User: This site mixes charged, polar and greasy groups across helices, loops and strands, so a binder must replace the water it displaces with suitable partners. The target is a winged helix-turn-helix transcriptional regulator from Bacillota, and the binder is an antibody Fv.

Target sequence: MGDLEKKLITDEFNENERKILAYLYSNGRITVKKASEIIEMSDATARKLLRALVDKEVLCWHGNSKRDPRQYYTLISE

Starting design: VH: QVQLKESGPGILQPSQTLSLTCSFSGFSLSPILLLISWIRQPSGKGLEWLAHIIFEVGKDYNPSLKSRLKISKDTSNNQVFLKITSVDTADTATYYCVQTNFDYWGQGTSVTVSS VL: DIVLTQSPGSLAVSLGQRATISCRASESLSNIVDSYLHWYQQKPGQPPKLLIYRASNRASGIPDRFSGSGSRTDFTLTINPVEADDVATYYCQQRWDEPRTFGAGTKLEIK

Folding the sequences together gives this model.
């Protein structure tokens, strides 16, 4: 089991953060729409949560601009 | 030791619902990380992903089949279920359940939809 | 859906020679650090077996003669040298986006 699995077990992340990270453990990327579906909240709430995970240096954002409809997030693989 | 075993009806008639069970044991993963997938393979043909469930997180379905698929779990009995409604002969295949985190595959269960 | 195009559909290789199998994706499968393309071997009557994960990493117990390379849309599985036990069908799979999809397969035979 890797470092991500250990982090998912701890109190470091809340329930919605854990759901997003568990999804990314098995998938290459996540969009705001998919995150919204997983946590059952608005796109705005999901975007804020994803941005917080980028600020925690857990995720990496990919896109051309904040309004890029094709933007997505990945795990930082280091 | 990790084990997965599929079970199903063997033979169905068109329009019936296919019910598949995956029974598993030997995993020491947290339930939130346990990912079980269903993949099928028609005889002599390629592999098709149907659905997966990440325990306590969520489910995803192949969009081309989504209206006919339902995946569910019974955590206390270590089982995952897949239902496929309104089957036809195109659903004839070997069905595998897969623990995707470590790539453990069941032996597969053969399903034939006879016309 | 991400389409994976494998080539060739089949090939025959002499024992001891090199076999090269291609998988091309309809869109990039890579971020900065990883490519979400996997290779499987399947022998008749058996479930698939993972050979290579994330483009170039050998799965546990897989011998050095299996190697993977490539990034973005173009990926290659190399078997060198080919042995009799390698007669099988080889599939690529992407885990970049949903639905998860497989290539149509490449059958390897011994000449």
């Amino acid at each position: 089991m890797g470092d991500l699995e250990k982090k998912l077990i701890t109190d470091e992340f809340n329930e919605n953060e854990r759901k997003i990270l568990a999804y990314l453990y098995s998938n290459g990327r996540i969009t705001v729409k998919k995150a919204s579906e997983i946590i059952e909240m608005s796109d705005a709430t999901a975007r804020k949560l994803l941005r917080a995970l980028v600020d925690k240096e857990v995720l990496c954002w990919h896109g051309n601009s904040k309004r890029d409809p094709r933007q997505y997030y990945t795990l930082i693989s280091e | 030791q990790v084990q997965l075993k599929e079970s199903g009806p063997g033979i169905l008639q068109p329009s019936q619902t296919l019910s598949l069970t995956c029974s598993f044991s030997g995993f020491s993963l947290s339930p939130i990380l346990l990912l079980i997938s269903w993949i099928r393979q028609p005889s002599g043909k390629g592999l098709e992903w149907l659905a997966h469930i990440i325990f306590e997180v969520g489910k995803d379905y192949n969009p081309s089949l989504k209206s006919r698929l339902k995946i569910s779990k019974d955590t206390s009995n270590n089982q995952v279920f897949l239902k496929i409604t309104s089957v036809d002969t195109a659903d004839t295949a070997t069905y595998y359940c897969v623990q995707t985190n470590f790539d453990y595959w069941g032996q597969g269960t053969s399903v034939t939809v006879s016309s | 859906d991400i389409v994976l195009t494998q080539s060739p559909g089949s090939l025959a290789v002499s024992l001891g020679q090199r076999a090269t199998i291609s998988c091309r994706a309809s869109e990039s499968l890579s971020n900065i650090v990883d490519s979400y393309l996997h290779w499987y071997q399947q022998k008749p009557g058996q479930p698939p077996k993972l050979l290579i994960y994330r483009a170039s990493n050998r799965a546990s117990g897989i011998p050095d003669r299996f190697s993977g390379s490539g990034s973005r849309t173009d990926f290659t599985l190399t078997i060198n040298p080919v042995e009799a036990d390698d007669v099988a069908t080889y599939y690529c799979q992407q885990r970049w986006d949903e639905p998860r999809t497989f290539g149509a397969g490449t059958k390897l035979e011994i000449k």

How are edits judged?

Reply: All structures and binding outcomes here are computed, not measured. Each mutant is compared with the incumbent, the best design so far, initially the starting Fv, which has no reliable pose. Numbering is sequential along each chain, and binder residues are labelled VH or VL.

User: Is binding predicted to be better or worse after editing VL Tyr36 to Gln, in CDR-L1, where contacts are still unknown?

Reply: Worse, apparently. The pose stays uncertain, so contacts cannot explain why.

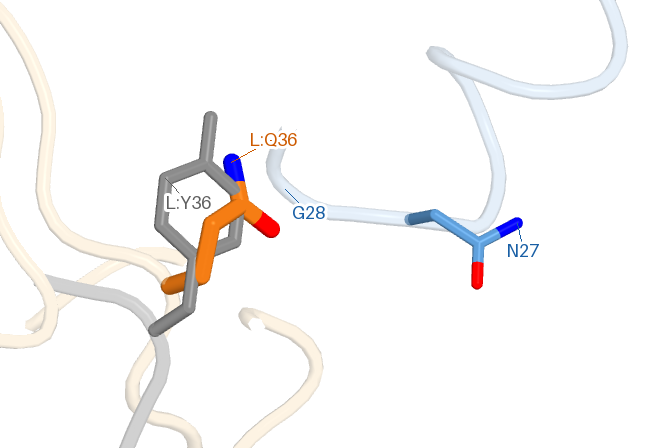
VL Tyr36 to Gln near target Asn27 and Gly28, with the old side chain gray, the new orange and target residues blue. Throughout, dashed lines are the polar contacts of just the one model drawn; only those that persist from model to model count as bonds in the text.

User: Would VL Glu98 to Lys, in the equally unplaced CDR-L3, likely compromise the hold?

Reply: Yes, it likely would. The charge reverses, but no dependable pose shows what it meets.

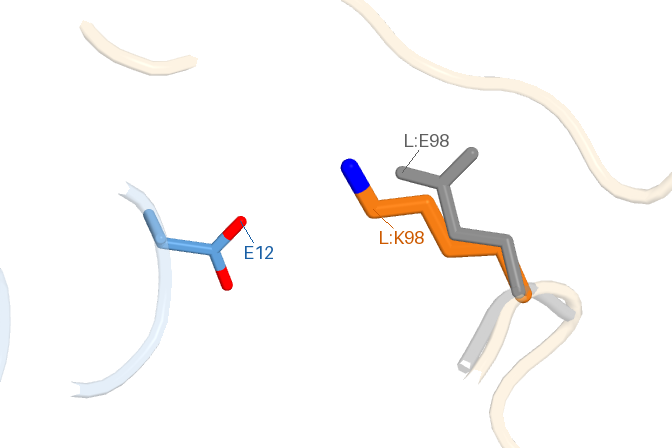
VL Glu98 to Lys near target Glu12, with the old binder laid onto the new pose.

User: Is modelled complex formation favoured or disfavoured by VH Leu33 to Phe, in CDR-H1, also without known contacts?

Reply: Neither. The pose remains unsettled, so this says little about the room available there.

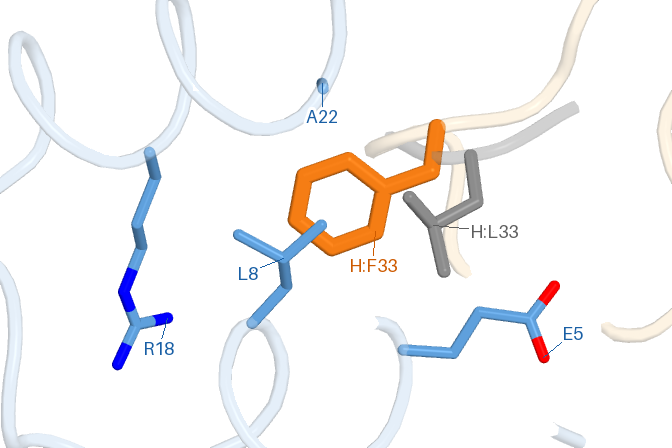
VH Leu33 to Phe near target Glu5, Leu8, Arg18 and Ala22.

User: VH Gly58, in CDR-H2, has no established partner either. Is VH Gly58 to Ser a predicted gain of binding?

Reply: Yes, and it becomes the incumbent. A pose emerges, with the serine grazing target Tyr23 and Ile38. Such light contact explains little; serine may restrain a loop that glycine leaves flexible.

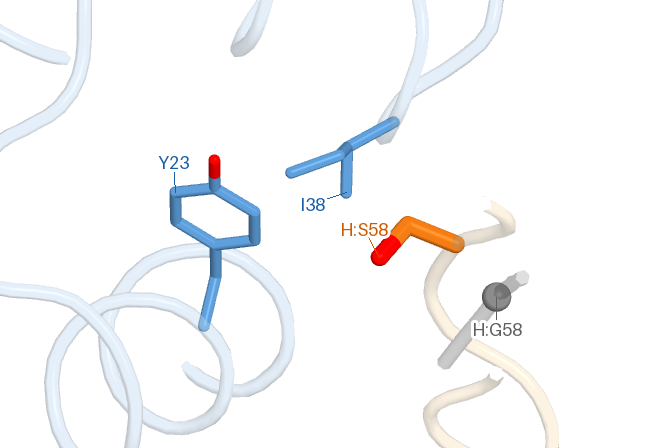
VH Gly58 to Ser near target Tyr23 and Ile38.

User: VL Asp97, in CDR-L3, lies against target Arg29 and forms a salt bridge with it. Does VL Asp97 to Ser make a stronger or weaker predicted candidate?

Reply: Weaker, it seems. The pose becomes unreliable, probably because a neutral hydroxyl cannot replace the charge pairing.

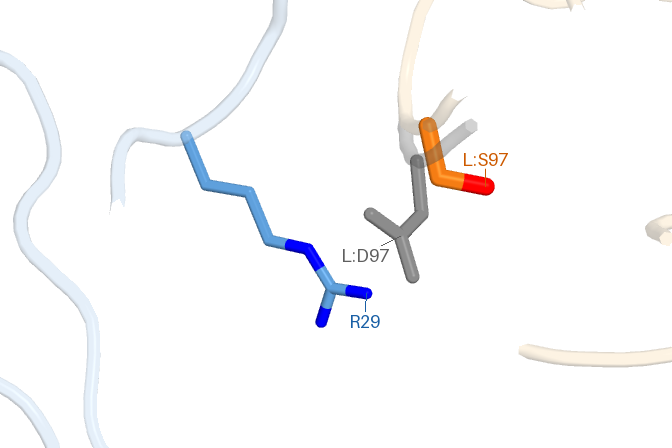
VL Asp97 to Ser near target Arg29.

User: Neighbouring VL Trp96 rests on target Gly28, Arg29 and Tyr72. Should binding be better or worse after VL Trp96 to Phe?

Reply: Neither, it should be similar, so the incumbent stays. Phenylalanine leaves Tyr72 but still covers Gly28 and Arg29, with backbone-to-backbone hydrogen bonds to both, which may compensate.

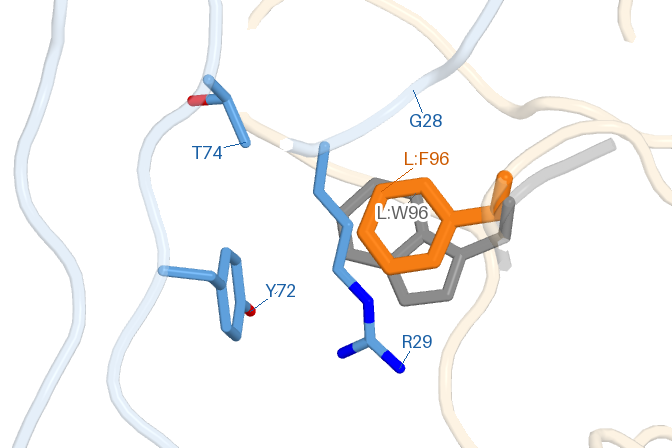
VL Trp96 to Phe near target Gly28, Arg29, Tyr72 and Thr74.

User: VH Leu35, in CDR-H1, just brushes target Ser26. Would VH Leu35 to Arg likely compromise the hold?

Reply: Probably, yes. The model no longer settles on a pose. A long, charged side chain may be hard to accommodate there.

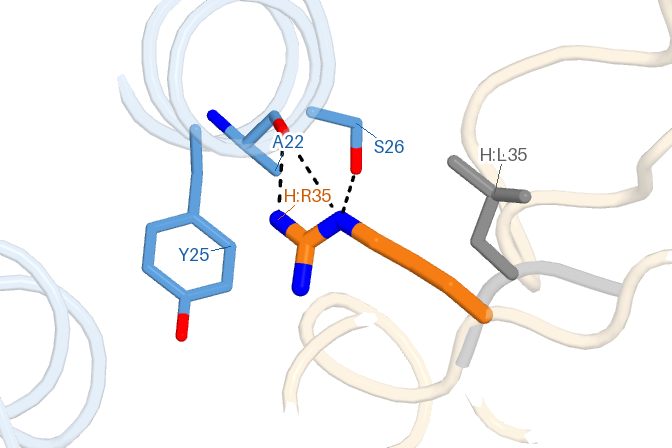
VH Leu35 to Arg near target Ala22, Tyr25 and Ser26.

User: VL Glu98 now hydrogen-bonds to target Tyr23. Is modelled complex formation favoured or disfavoured by VL Glu98 to Ser?

Reply: Strongly disfavoured, and the pose is lost. Since lysine also fares worse, the position seems to need a carboxylate that can reach the tyrosine hydroxyl.

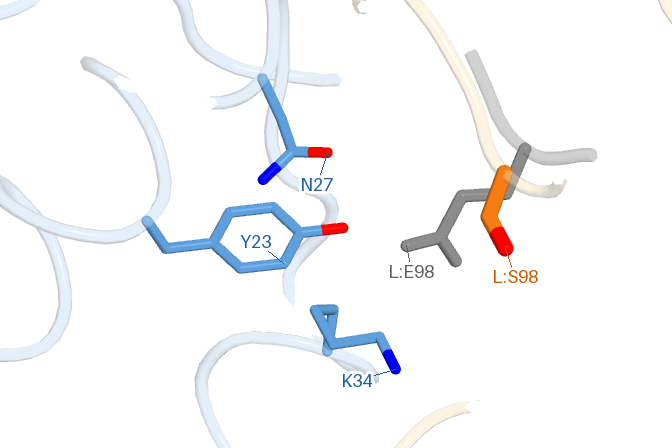
VL Glu98 to Ser near target Tyr23, Asn27 and Lys34.

User: VL Pro99, in CDR-L3, has no consistent target contact. Is VL Pro99 to Val a predicted gain of binding?

Reply: Yes, a large one, making it the incumbent. Valine has no consistent contact either, and VH Ile32 leaves target Lys19, so contacts do not explain the gain. Removing proline's backbone constraint may help the loop position its other residues.

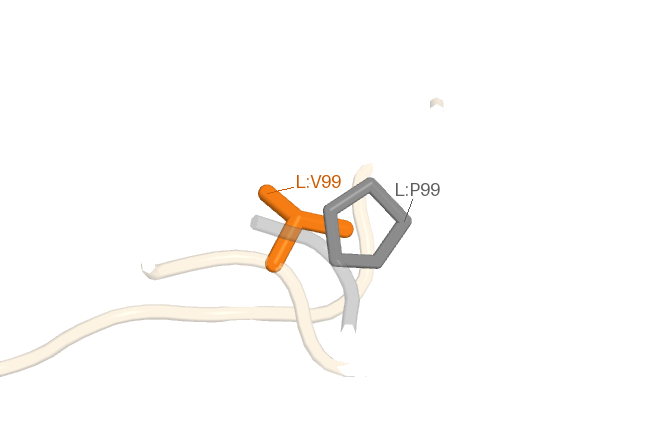
VL Pro99 to Val, with no target residue close enough to draw.

User: VL Trp96 now combines its packing on target Gly28, Arg29 and Tyr72 with backbone hydrogen bonds to Gly28 and Arg29. Does VL Trp96 to Asn make a stronger or weaker predicted candidate?

Reply: Weaker, it seems. The backbone bonds survive, but the packing goes, and VL Asn31 leaves target Thr74. VL Tyr36 gains a hydrogen bond to the target's Leu24 backbone, and VL Glu98 gains packing on Tyr23 and a salt bridge to Lys34. These apparently cannot replace the ring's broad surface.

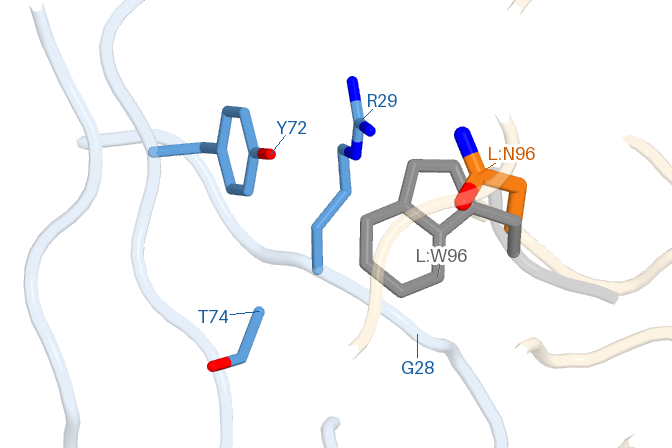
VL Trp96 to Asn near target Gly28, Arg29, Tyr72 and Thr74.

User: VH Asp60, in CDR-H2, forms a salt bridge with target Lys34. Should binding be better or worse after VH Asp60 to Lys?

Reply: Far worse, by prediction, with no trustworthy pose left. Attraction to Lys34 presumably turns into repulsion.

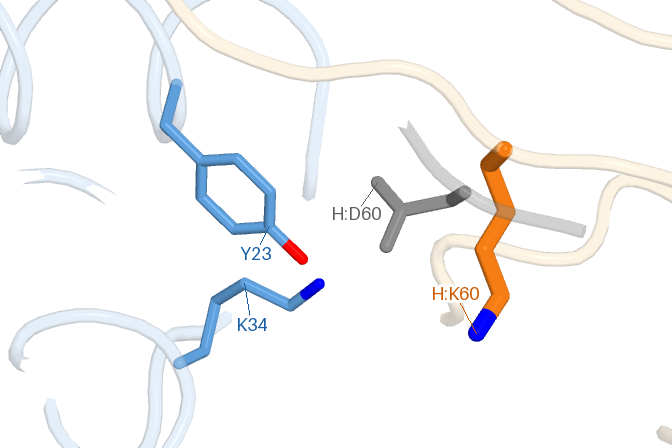
VH Asp60 to Lys near target Tyr23 and Lys34.

User: VH Leu33 now nestles against target Glu5, Leu8 and Ala22. Would VH Leu33 to Ala likely compromise the hold?

Reply: Yes, it likely weakens severely. Alanine keeps no regular contact, and the pose shifts. VH Ile32 leaves target Ala22, VL Trp96 loses its backbone bond to Gly28, and VH Val57 trades Ile38 for Glu40, while VH Phe55 meets Lys19 and Ile38. Hydrophobic bulk, which the earlier phenylalanine retains, probably anchors this loop against the helices.

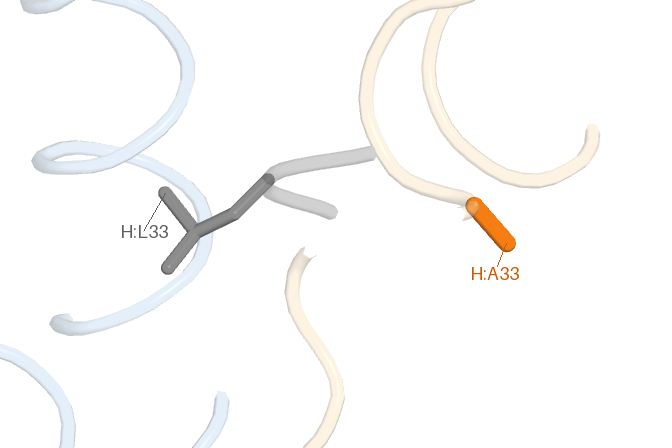
VH Leu33 to Ala, with the old binder laid onto the new pose and no target residue close enough to draw.

User: VL Arg95, in CDR-L3, makes a backbone-to-backbone hydrogen bond with target Gly28. Is modelled complex formation favoured or disfavoured by VL Arg95 to Asn?

Reply: Favoured, and this becomes the incumbent. Asparagine keeps that bond and adds one to the backbone of target Ser26. Its short amide probably suits the close approach to this loop.

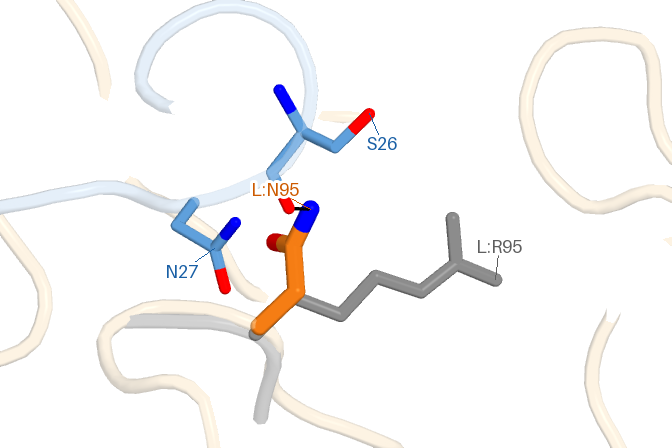
VL Arg95 to Asn near target Ser26 and Asn27.

User: VL Asp34, in CDR-L1, has no lasting target contact. Is VL Asp34 to Gly a predicted gain of binding?

Reply: No, it looks neutral, and the incumbent stays. Glycine has no lasting contact either. VL Asn31 gains a hydrogen bond to the target's Gly28 backbone, VL Ile32 meets Ile76 and VL Val33 meets Leu75, without evident benefit.

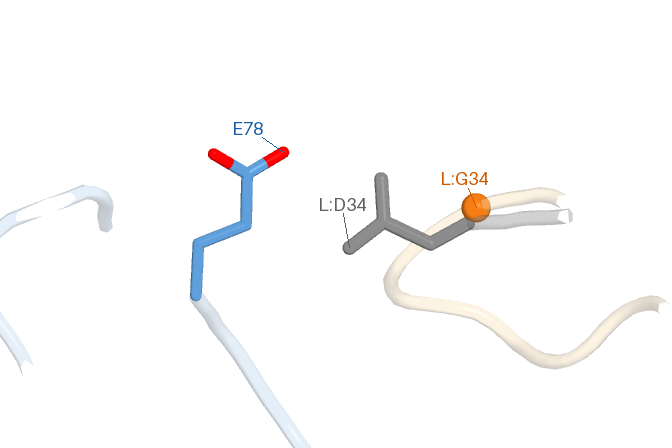
VL Asp34 to Gly near target Glu78.

User: VH Thr100, in CDR-H3, does not steadily touch the target. Does VH Thr100 to Asn make a stronger or weaker predicted candidate?

Reply: Neither; it seems equivalent and is not kept. Asparagine finds no partner on the target either.

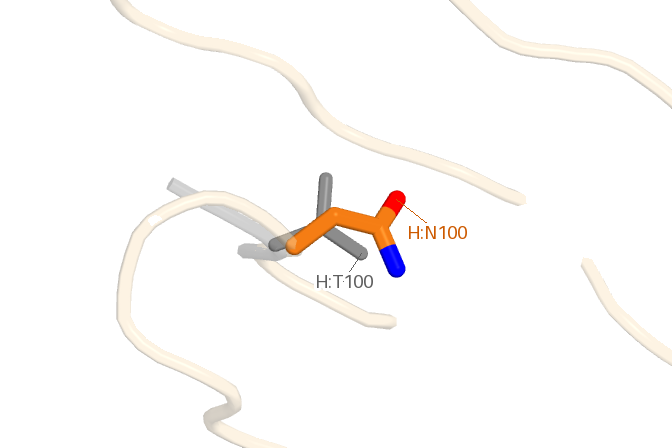
VH Thr100 to Asn, with no target residue close enough to draw.

User: VL Trp96 still has its backbone bonds and its packing around target Gly28, Arg29 and Tyr72. Should binding be better or worse after VL Trp96 to Tyr?

Reply: Worse, the models suggest. Tyrosine keeps the backbone bonds and packing at Gly28 and Arg29, but hydrogen-bonds to Tyr72 instead of lying against it. VL Tyr36 leaves target Asn27, although VL Val33 meets Ile76, and VL Glu27 and VL Glu98 gain salt bridges to Arg29 and Lys34 respectively. Phenylalanine is tolerated in an earlier incumbent, so the hydroxyl may be the liability, but the contacts do not settle it.

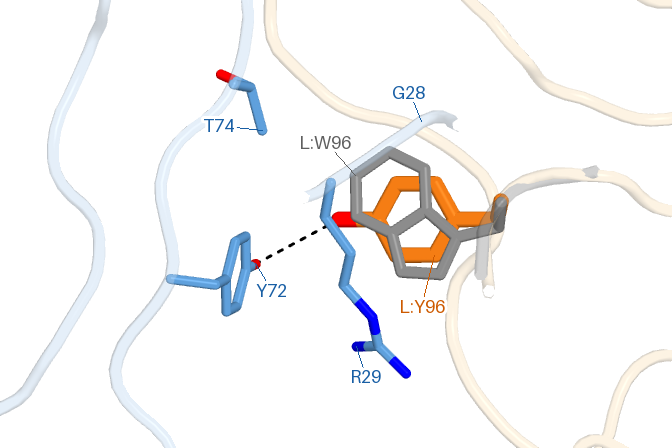
VL Trp96 to Tyr near target Gly28, Arg29, Tyr72 and Thr74.

User: VH Leu29, in CDR-H1, skims target Glu5. Would VH Leu29 to Phe likely compromise the hold?

Reply: Unlikely; the hold probably stays the same, as does the incumbent. The ring makes no persistent contact, suggesting a peripheral position.

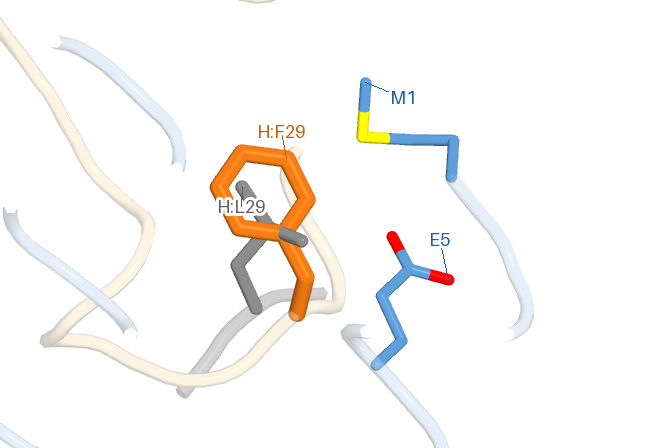
VH Leu29 to Phe near target Met1 and Glu5.

User: VH Phe102, in CDR-H3, has no regular target contact. Is modelled complex formation favoured or disfavoured by VH Phe102 to Pro?

Reply: Neither, so the incumbent stands. Proline also stays clear of the target, and a new hydrogen bond from VH Asn101 to the target's Tyr25 backbone brings no apparent advantage.

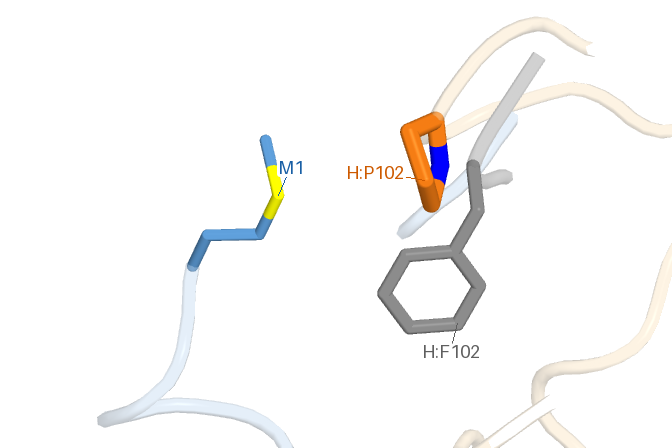
VH Phe102 to Pro near target Met1.

User: Which design is best overall?

Reply: The one carrying VH Gly58 to Ser, VL Pro99 to Val and VL Arg95 to Asn. It is predicted to bind far better than the start, with moderate confidence in its interface.

Final design: VH: QVQLKESGPGILQPSQTLSLTCSFSGFSLSPILLLISWIRQPSGKGLEWLAHIIFEVSKDYNPSLKSRLKISKDTSNNQVFLKITSVDTADTATYYCVQTNFDYWGQGTSVTVSS VL: DIVLTQSPGSLAVSLGQRATISCRASESLSNIVDSYLHWYQQKPGQPPKLLIYRASNRASGIPDRFSGSGSRTDFTLTINPVEADDVATYYCQQNWDEVRTFGAGTKLEIK

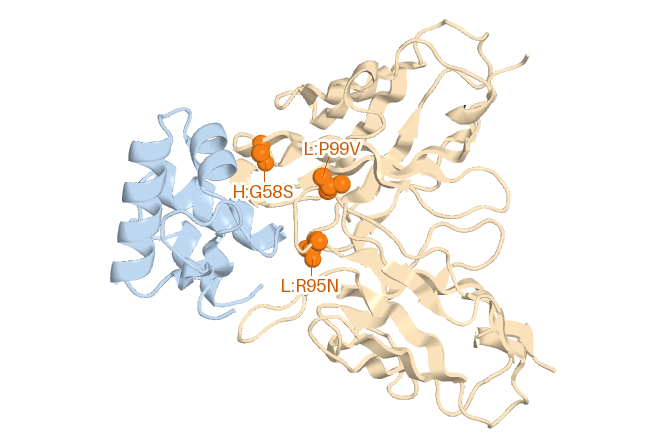
The final complex, with the target pale blue, the binder pale orange and side chains differing from the start as orange spheres.

User: What does this target want from a binder?

Reply: The predictions favour hydrophobic bulk at VH position 33, against target Glu5, Leu8, Ala22 and Tyr25. They favour acidic side chains at VH Asp60 for target Lys34, VL Asp97 for Arg29 and VL Glu98 for Tyr23. Along the target's Ser26 to Arg29 stretch, they favour backbone hydrogen bonding, with a short amide at VL position 95 and tryptophan, or possibly phenylalanine, at VL position 96. VH Ser58 and VL Val99 appear to help indirectly, perhaps through loop shape.

VH Ile32, Ile54, Val57 and Asn101, and VL Asn31, Val33 and Arg100, also contact the target but are untested. The predictions argue against removing or reversing the acidic charges, shrinking VH Leu33, putting asparagine or tyrosine at VL position 96, and replacing VH Leu35 with arginine or VL Tyr36 with glutamine.